Substitutions in a minibinder against XisI

The target was the cyanobacterial XisI protein: MDELEQYRTIIKTLLSEFTTRQYANPDILELQNKTVFDTTQDHYVVMSDGWKKNGSRMHGCLMDIQIINGKVWIQLDGTEYGIALDLMEAGIPMLLIKNNLAILLSQFPIT

The starting design was an 86-residue minibinder: PPDDELYHIKIIVNLTDLETGEKSVVTLKEVVDEFTQEDLLLYSLKALREGKKKVPNALVKLTVSAKQGDKEQSLTHEQPIKEFFR

A model of the two together, with the target as the first chain:
């Protein structure tokens, strides 16, 4: 009903898909992707943890999406394909999606 | 409509592999009677996505141009490919 709550649901649903077993990396042992969602601050994160075969740790942020003043900011996108298209296909208007590319292209003159 | 009234859009993604130095390119062309900045975002995302599949760790020079008759506008920006997606 509430458009903003709809966008929150879309973001959480898409980011939760990264926690499935089908999202495996054969070069990383015990790979785990976990979500950290803070709806109060509208901060939606996927953290990735694992161990390389040489015993060193793999730890980092895979996805970082924030809603700021009604806009959906892609602060970090570690996917091969870019999540912006998936967000748009799920129902978030392109005008609300912000990343470095969207900001850059806003400078292109349309006359 | 006559071709000189159509917009000829070209997206050029020049990739330099940061590990090997090897160069490659992805080009997308569209011919339309009108376009918005949102259309340019879509075209650019398609071209950048293809480039990322080919060279995941690249320095990318993105060129976006629109030509209508004798008039041409363009924008170029260079940065690591990952920065275009965040």
């Amino acid at each position: 009903m509430d458009e903003l709550e709809q966008y929150r649901t879309i973001i959480k649903t898409l980011l939760s898909e990264f926690t499935t077993r089908q999202y495996a990396n054969p070069d990383i042992l015990e790979l785990q992707n976990k979500t950290v969602f803070d709806t109060t601050q509208d901060h939606y994160v996927v953290m990735s943890d694992g161990w390389k075969k040489n015993g060193s740790r793999m730890h980092g942020c895979l996805m970082d999406i924030q809603i700021i003043n009604g806009k959906v900011w892609i602060q970090l996108d570690g996917t091969e394909y870019g999540i912006a298209l998936d967000l748009m296909e799920a129902g978030i208007p392109m005008l609300l999606i912000k990343n470095n590319l969207a900001i850059l292209l806003s400078q292109f003159p349309i006359t | 409509p006559p071709d000189d009234e159509l917009y000829h859009i070209k997206i050029i993604v020049n990739l330099t592999d940061l590990e090997t130095g090897e160069k490659s390119v992805v080009t997308l062309k569209e011919v339309v009677d009108e376009f918005t900045q949102e259309d340019l975002l879509l075209y650019s995302l398609k071209a950048l996505r293809e480039g990322k599949k080919k060279v995941p760790n690249a320095l990318v020079k993105l060129t976006v141009s629109a030509k209508q008759g004798d008039k041409e506008q363009s924008l170029t920006h260079e940065q690591p490919i990952k920065e275009f997606f965040r």

The site centred on a hydrophobic helical surface of the target that included L85, M94, L101, L104 and L105. On one side lay the target's C-terminal loop, with F108, P109 and I110, and on the other a strand and loop running from Q75 to G82. The binder laid its first helix across this surface, reached target F108 with its third and fourth strands, and placed its own C terminus beside target L76 and N100. All structures and binding effects here were predictions from modelled interfaces, not measurements.

Round 1 tested F35L, in the binder loop before the first helix, where the phenylalanine had touched target F108 and I110. Predicted binding was much stronger, and the variant became the running best. The leucine touched only I110, while binder Q37 left target S106 and hydrogen-bonded to the backbone of L105. The smaller side chain may have let the start of the helix settle better against the target.

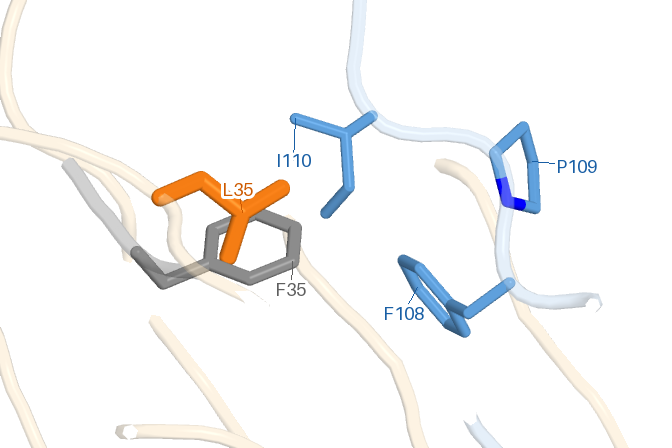
F35L beside target F108, P109 and I110, with the old side chain in gray, the new one in orange and target residues in blue. These views use one predicted model apiece and draw its polar contacts as dashes; the text goes by what most predictions agree on, which may be fewer bonds.

Round 2 tried L75M on the binder's fourth strand. The leucine had rested against target L104, Q107 and F108. Predicted binding was essentially unchanged, so L75 stayed. Methionine met target L105 and F108, and hydrogen bonds to target N100 were rearranged. Either hydrophobic side chain apparently covered F108 adequately.

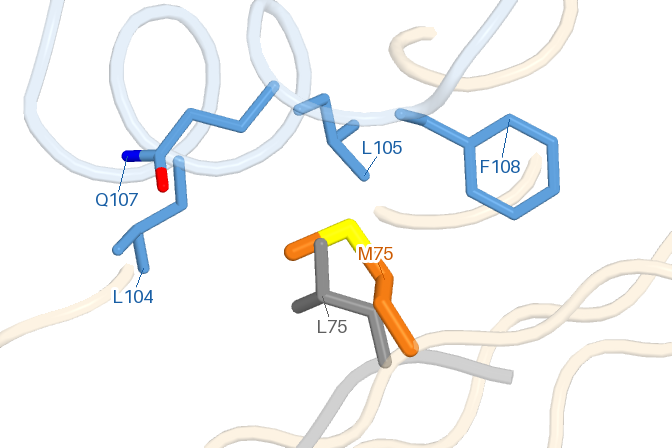
L75M with target L104, L105, Q107 and F108.

In round 3 the substitution was R86N, at the binder's C terminus. The arginine had touched target L76 and hydrogen-bonded to the Q75 backbone, while its own backbone bonded to target N100. The change was computed to be highly favorable and was carried forward. Asparagine kept the L76 contact and the backbone pairing with N100, but bonded to the backbone of target D77 instead of Q75. Elsewhere, binder Q79 gained a hydrogen bond to target N100, and binder K52 shifted from target T79 to E80 and Y81. A short polar side chain probably fitted this stretch of target backbone better than a long, flexible one.

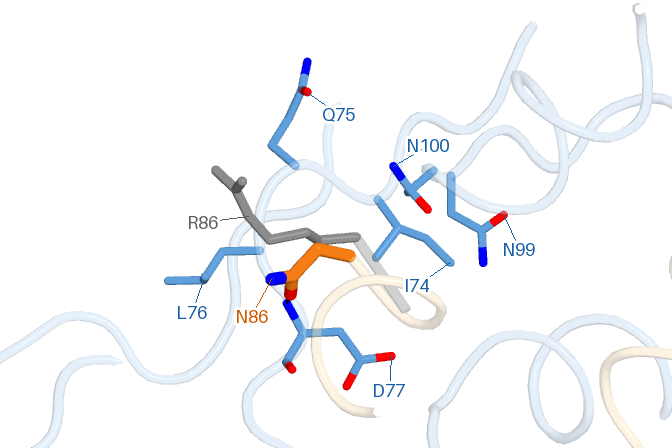
R86N among target Q75, L76, D77 and N100.

Round 4 placed L45M in the binder's first helix, where the leucine had contacted target L85, M94 and L101. The substitution was computed to be neutral and was not kept. Methionine retained L85 and L101 but lost target M94, as did binder E38. It seemed to fill the hydrophobic site well enough without offering any advantage.

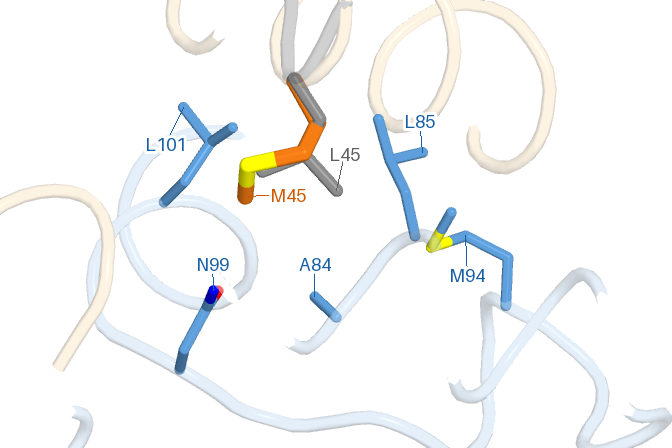
L45M facing target L85, M94 and L101.

Round 5 examined F84Y in the binder's second helix. The phenylalanine had lain against target L101 and L104, with a backbone-to-backbone hydrogen bond to L101. Predicted binding stayed about the same, and the running best stood. Tyrosine kept only the L104 contact, and binder R49 lost its bond to the backbone of target Y81. The contacts did not explain why these losses cost so little.

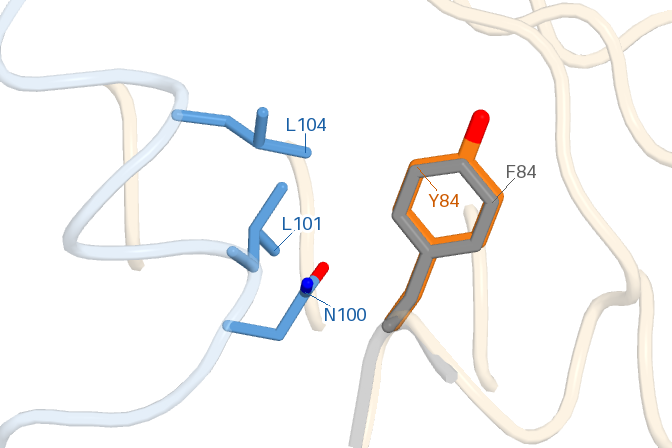
F84Y near target N100, L101 and L104.

Round 6 introduced L41Q into the first helix, replacing a leucine that had sat among target M94, L101, A102 and L105. There was little change in predicted binding, and leucine was retained. Glutamine still reached all of these except L101. Binder Q37 lost its bond to the target F108 backbone, and binder R49 its salt bridge with target D86. The nonpolar stem of glutamine may have stood in for much of the leucine.

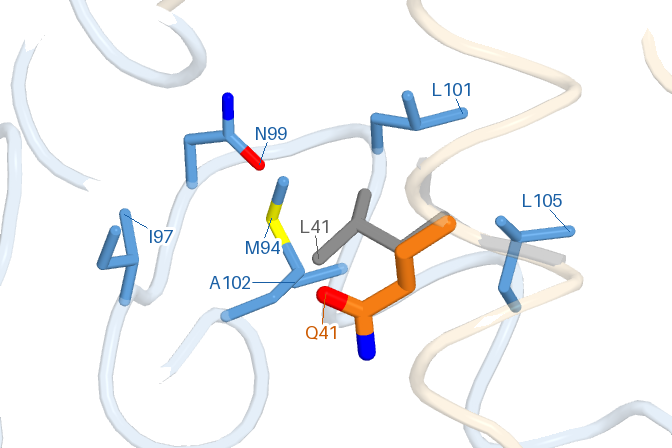
L41Q with target M94, L101, A102 and L105.

Round 7 tested F85R in the second helix, where the aromatic ring had rested on target Y81 and G82. It was predicted to impair binding severely and was dropped. Arginine lay against target D77 and G78 instead, and paired its backbone with that of D77. Binder R49, K52 and F84 lost their hydrogen bonds to the backbones of target Y81, E80 and L101, respectively. A flat ring can lie close over a glycine, and that fit probably steadied the neighbouring contacts in a way the charged chain could not.

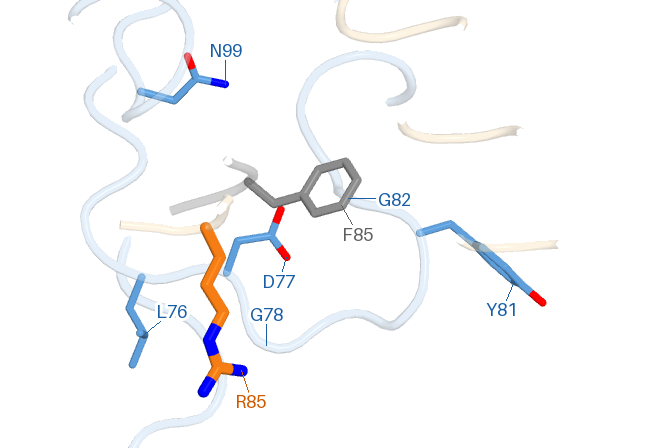
F85R beside target D77, G78, Y81 and G82.

In round 8, K52Y replaced a first-helix lysine that had touched target Y81 and hydrogen-bonded to the E80 backbone. Predicted binding was much weaker, and the running best was left as it was. Tyrosine contacted only E80, and binder K53 also lost touch with target Y81. The rigid ring was probably too bulky for this end of the helix to stay seated against Y81.

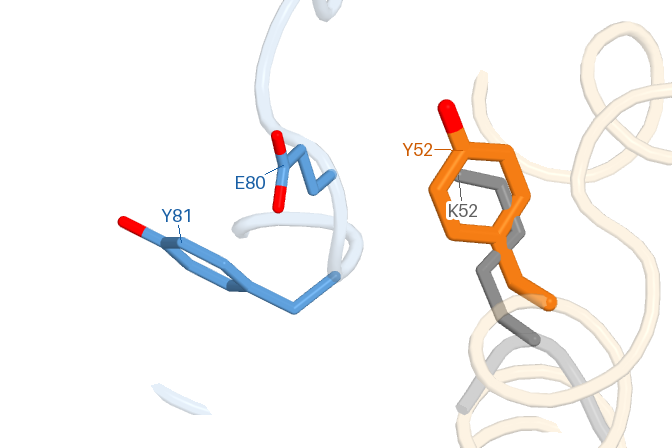
K52Y next to target E80 and Y81.

Round 9 returned to the binder's C terminus with N86W. Asparagine had touched target L76 and bonded to the backbones of D77 and N100. The substitution was computed to be strongly unfavorable, so N86 stayed. Tryptophan spread over target Q75, L76 and D77 but made neither hydrogen bond, and binder F84 lost its backbone pairing with target L101. The large ring likely displaced the binder's tail, at a cost that broader surface contact could not repay.

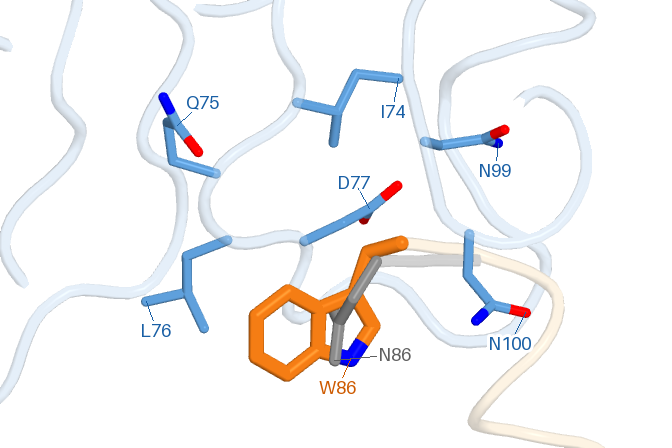
N86W with target Q75, L76, D77 and N100.

Round 10 tried E38L early in the first helix, where the glutamate had contacted target M94 and L95. Predicted binding was reduced, and the variant was set aside. Leucine touched the same residues. Farther off, binder K52 shifted toward target T79 and E80, binder K52 and F85 lost contact with target Y81, and binder R49 lost its bond to the target G82 backbone. The local contacts did not explain the result, though the distant changes suggested that the helix had shifted.

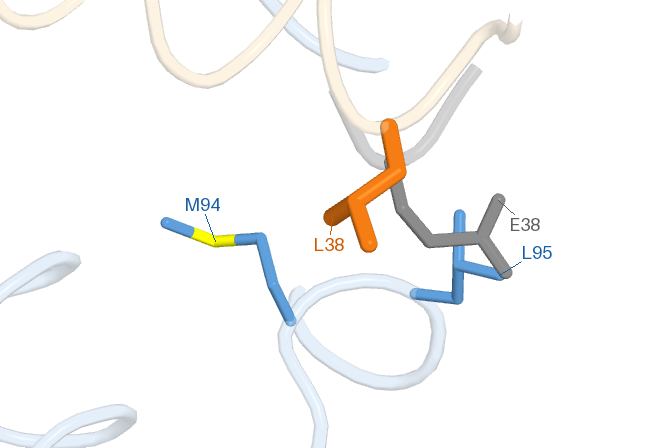
E38L alongside target M94 and L95.

Round 11 made the substitution V64M on the binder's third strand, whose valine had touched target L105 and F108. This was predicted to impair binding and was not carried forward. Methionine kept both partners, binder L40 gained contact with target L105, and binder Q73 bonded to the target P109 backbone, but binder K52 lost target Y81. The longer side chain may have crowded a space that valine already filled.

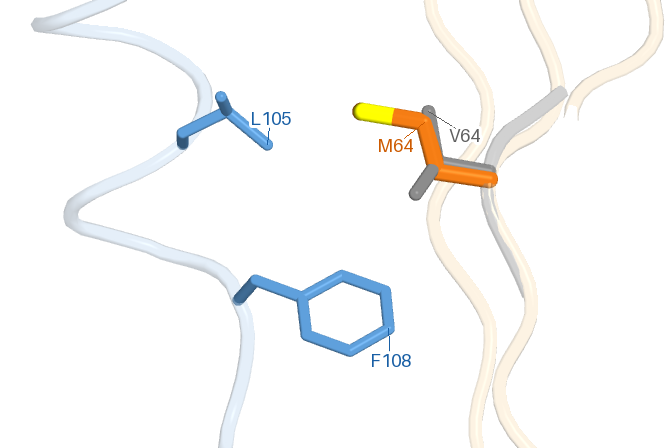
V64M facing target L105 and F108.

Round 12 tested K52A, at the binder lysine that had bonded to the target E80 backbone and leaned on Y81. Predicted binding was improved, and this became the running best. Alanine gave up the hydrogen bond but still touched Y81, and no other contact changed. Taken with K52Y, this suggested that a close fit against Y81 mattered more than the bond, which on a flexible lysine may have been worth little in competition with water.

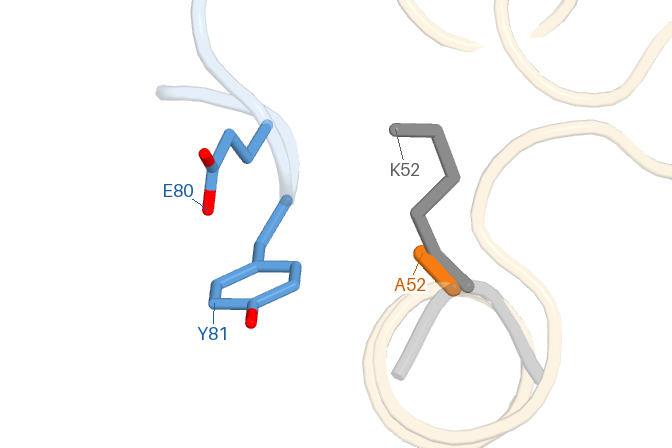
K52A next to target E80 and Y81.

In round 13, L75I altered the fourth-strand leucine, which by then touched target Q107 and F108. The effect was computed to be neutral, and leucine remained. Isoleucine contacted target L105 and F108, as methionine had. Nonpolar contact with F108, common to all three side chains, appeared to matter more than their exact shape.

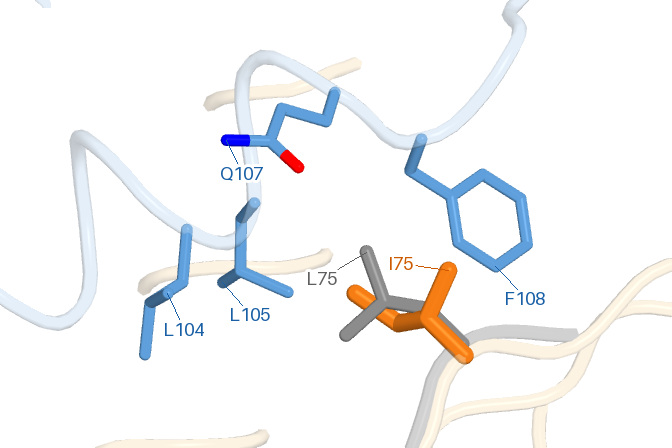
L75I with target L104, L105, Q107 and F108.

Round 14 examined N86T, replacing the asparagine that had met target L76 and the backbones of D77 and N100. Predicted binding was about the same, so the running best kept asparagine. Threonine reproduced all these interactions. Its hydroxyl could presumably do the work of the amide, consistent with a preference here for a small hydrogen-bonding residue over arginine or tryptophan.

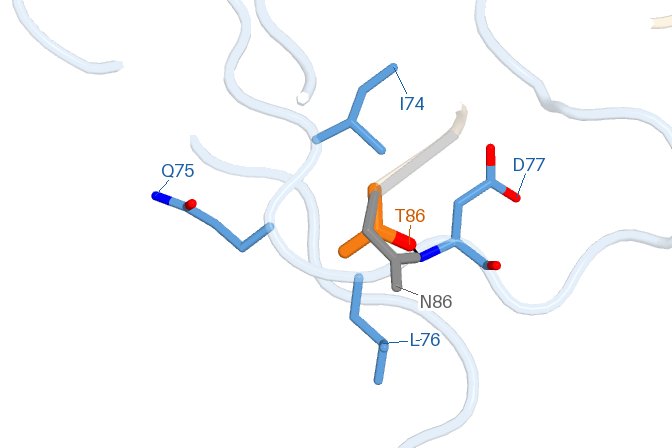
N86T beside target I74, Q75, L76 and D77.

Round 15 repeated F84Y, now in the design carrying K52A. The phenylalanine had still touched target L101 and L104 and paired with the L101 backbone. Predicted binding was again essentially unchanged, and the substitution was not adopted. Tyrosine held on to L104 and this time kept the backbone bond, though its side chain no longer rested on L101. The added hydroxyl seemed to bring no benefit in either background.

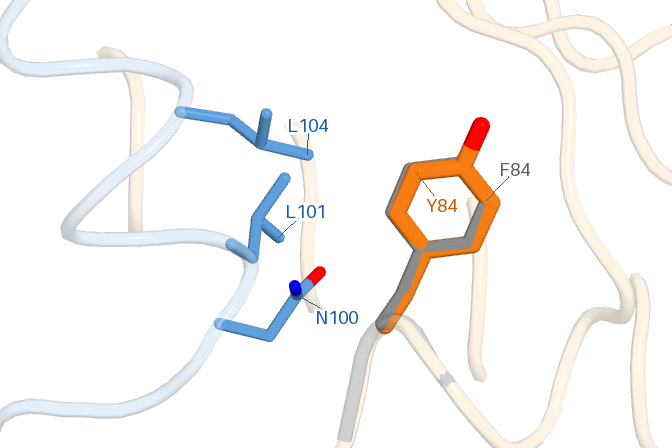
F84Y with target N100, L101 and L104.

Round 16 tried L41R, at the first-helix leucine surrounded by target M94, L101, A102 and L105. It was predicted neither to improve nor to impair binding appreciably, and L41 stayed. Arginine kept these contacts and hydrogen-bonded to the target I97 backbone, while the backbone of binder F85 gained a bond to target N99. Binder Q37 lost its bond to target F108, and binder K46 its contact with target L85. As with glutamine, the aliphatic stem probably supplied the hydrophobic contact, and the gains and losses may have cancelled.

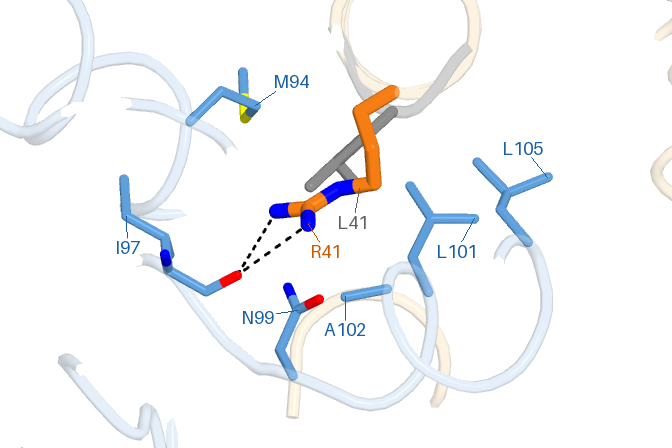
L41R among target M94, I97, L101, A102 and L105.

The best design overall carried F35L, R86N and K52A. Its predicted binding was much stronger than that of the start, and its interface was modelled with confidence. Its sequence was: PPDDELYHIKIIVNLTDLETGEKSVVTLKEVVDELTQEDLLLYSLKALREGAKKVPNALVKLTVSAKQGDKEQSLTHEQPIKEFFN

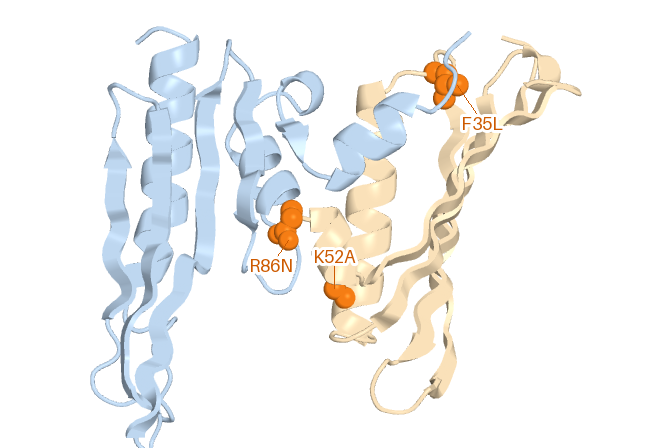
The whole final complex, with the target in pale blue, the binder in pale orange and the side chains changed by F35L, K52A and R86N as orange spheres.

The predictions favored a binder that covered the target's hydrophobic surface and hydrogen-bonded to the backbone around it. In the final model, binder L41, L42, L45, L48 and F84 covered the region around target M94 and L101, while binder L40, V64, A66 and L75 surrounded target F108. Binder Q37 and R49 bonded to target backbone at either end, and R49 also formed a salt bridge with target D86. Several central binder positions were tolerant of side chains with a sizeable nonpolar portion: glutamine or arginine served at 41, methionine at 45, methionine or isoleucine at 75, and tyrosine at 84, none with a predicted gain.

The largest predicted effects came at the edges of the interface. There the favored binder had leucine rather than phenylalanine at 35, a small alanine at 52 against target Y81, phenylalanine at 85 over target Y81 and G82, and a short polar asparagine or threonine at 86 to bond with the target D77 backbone. The predictions argued against bulky aromatics at binder 52 and 86, arginine at 85 and 86, methionine in place of V64, and leucine in place of E38, even though that glutamate faced hydrophobic target residues.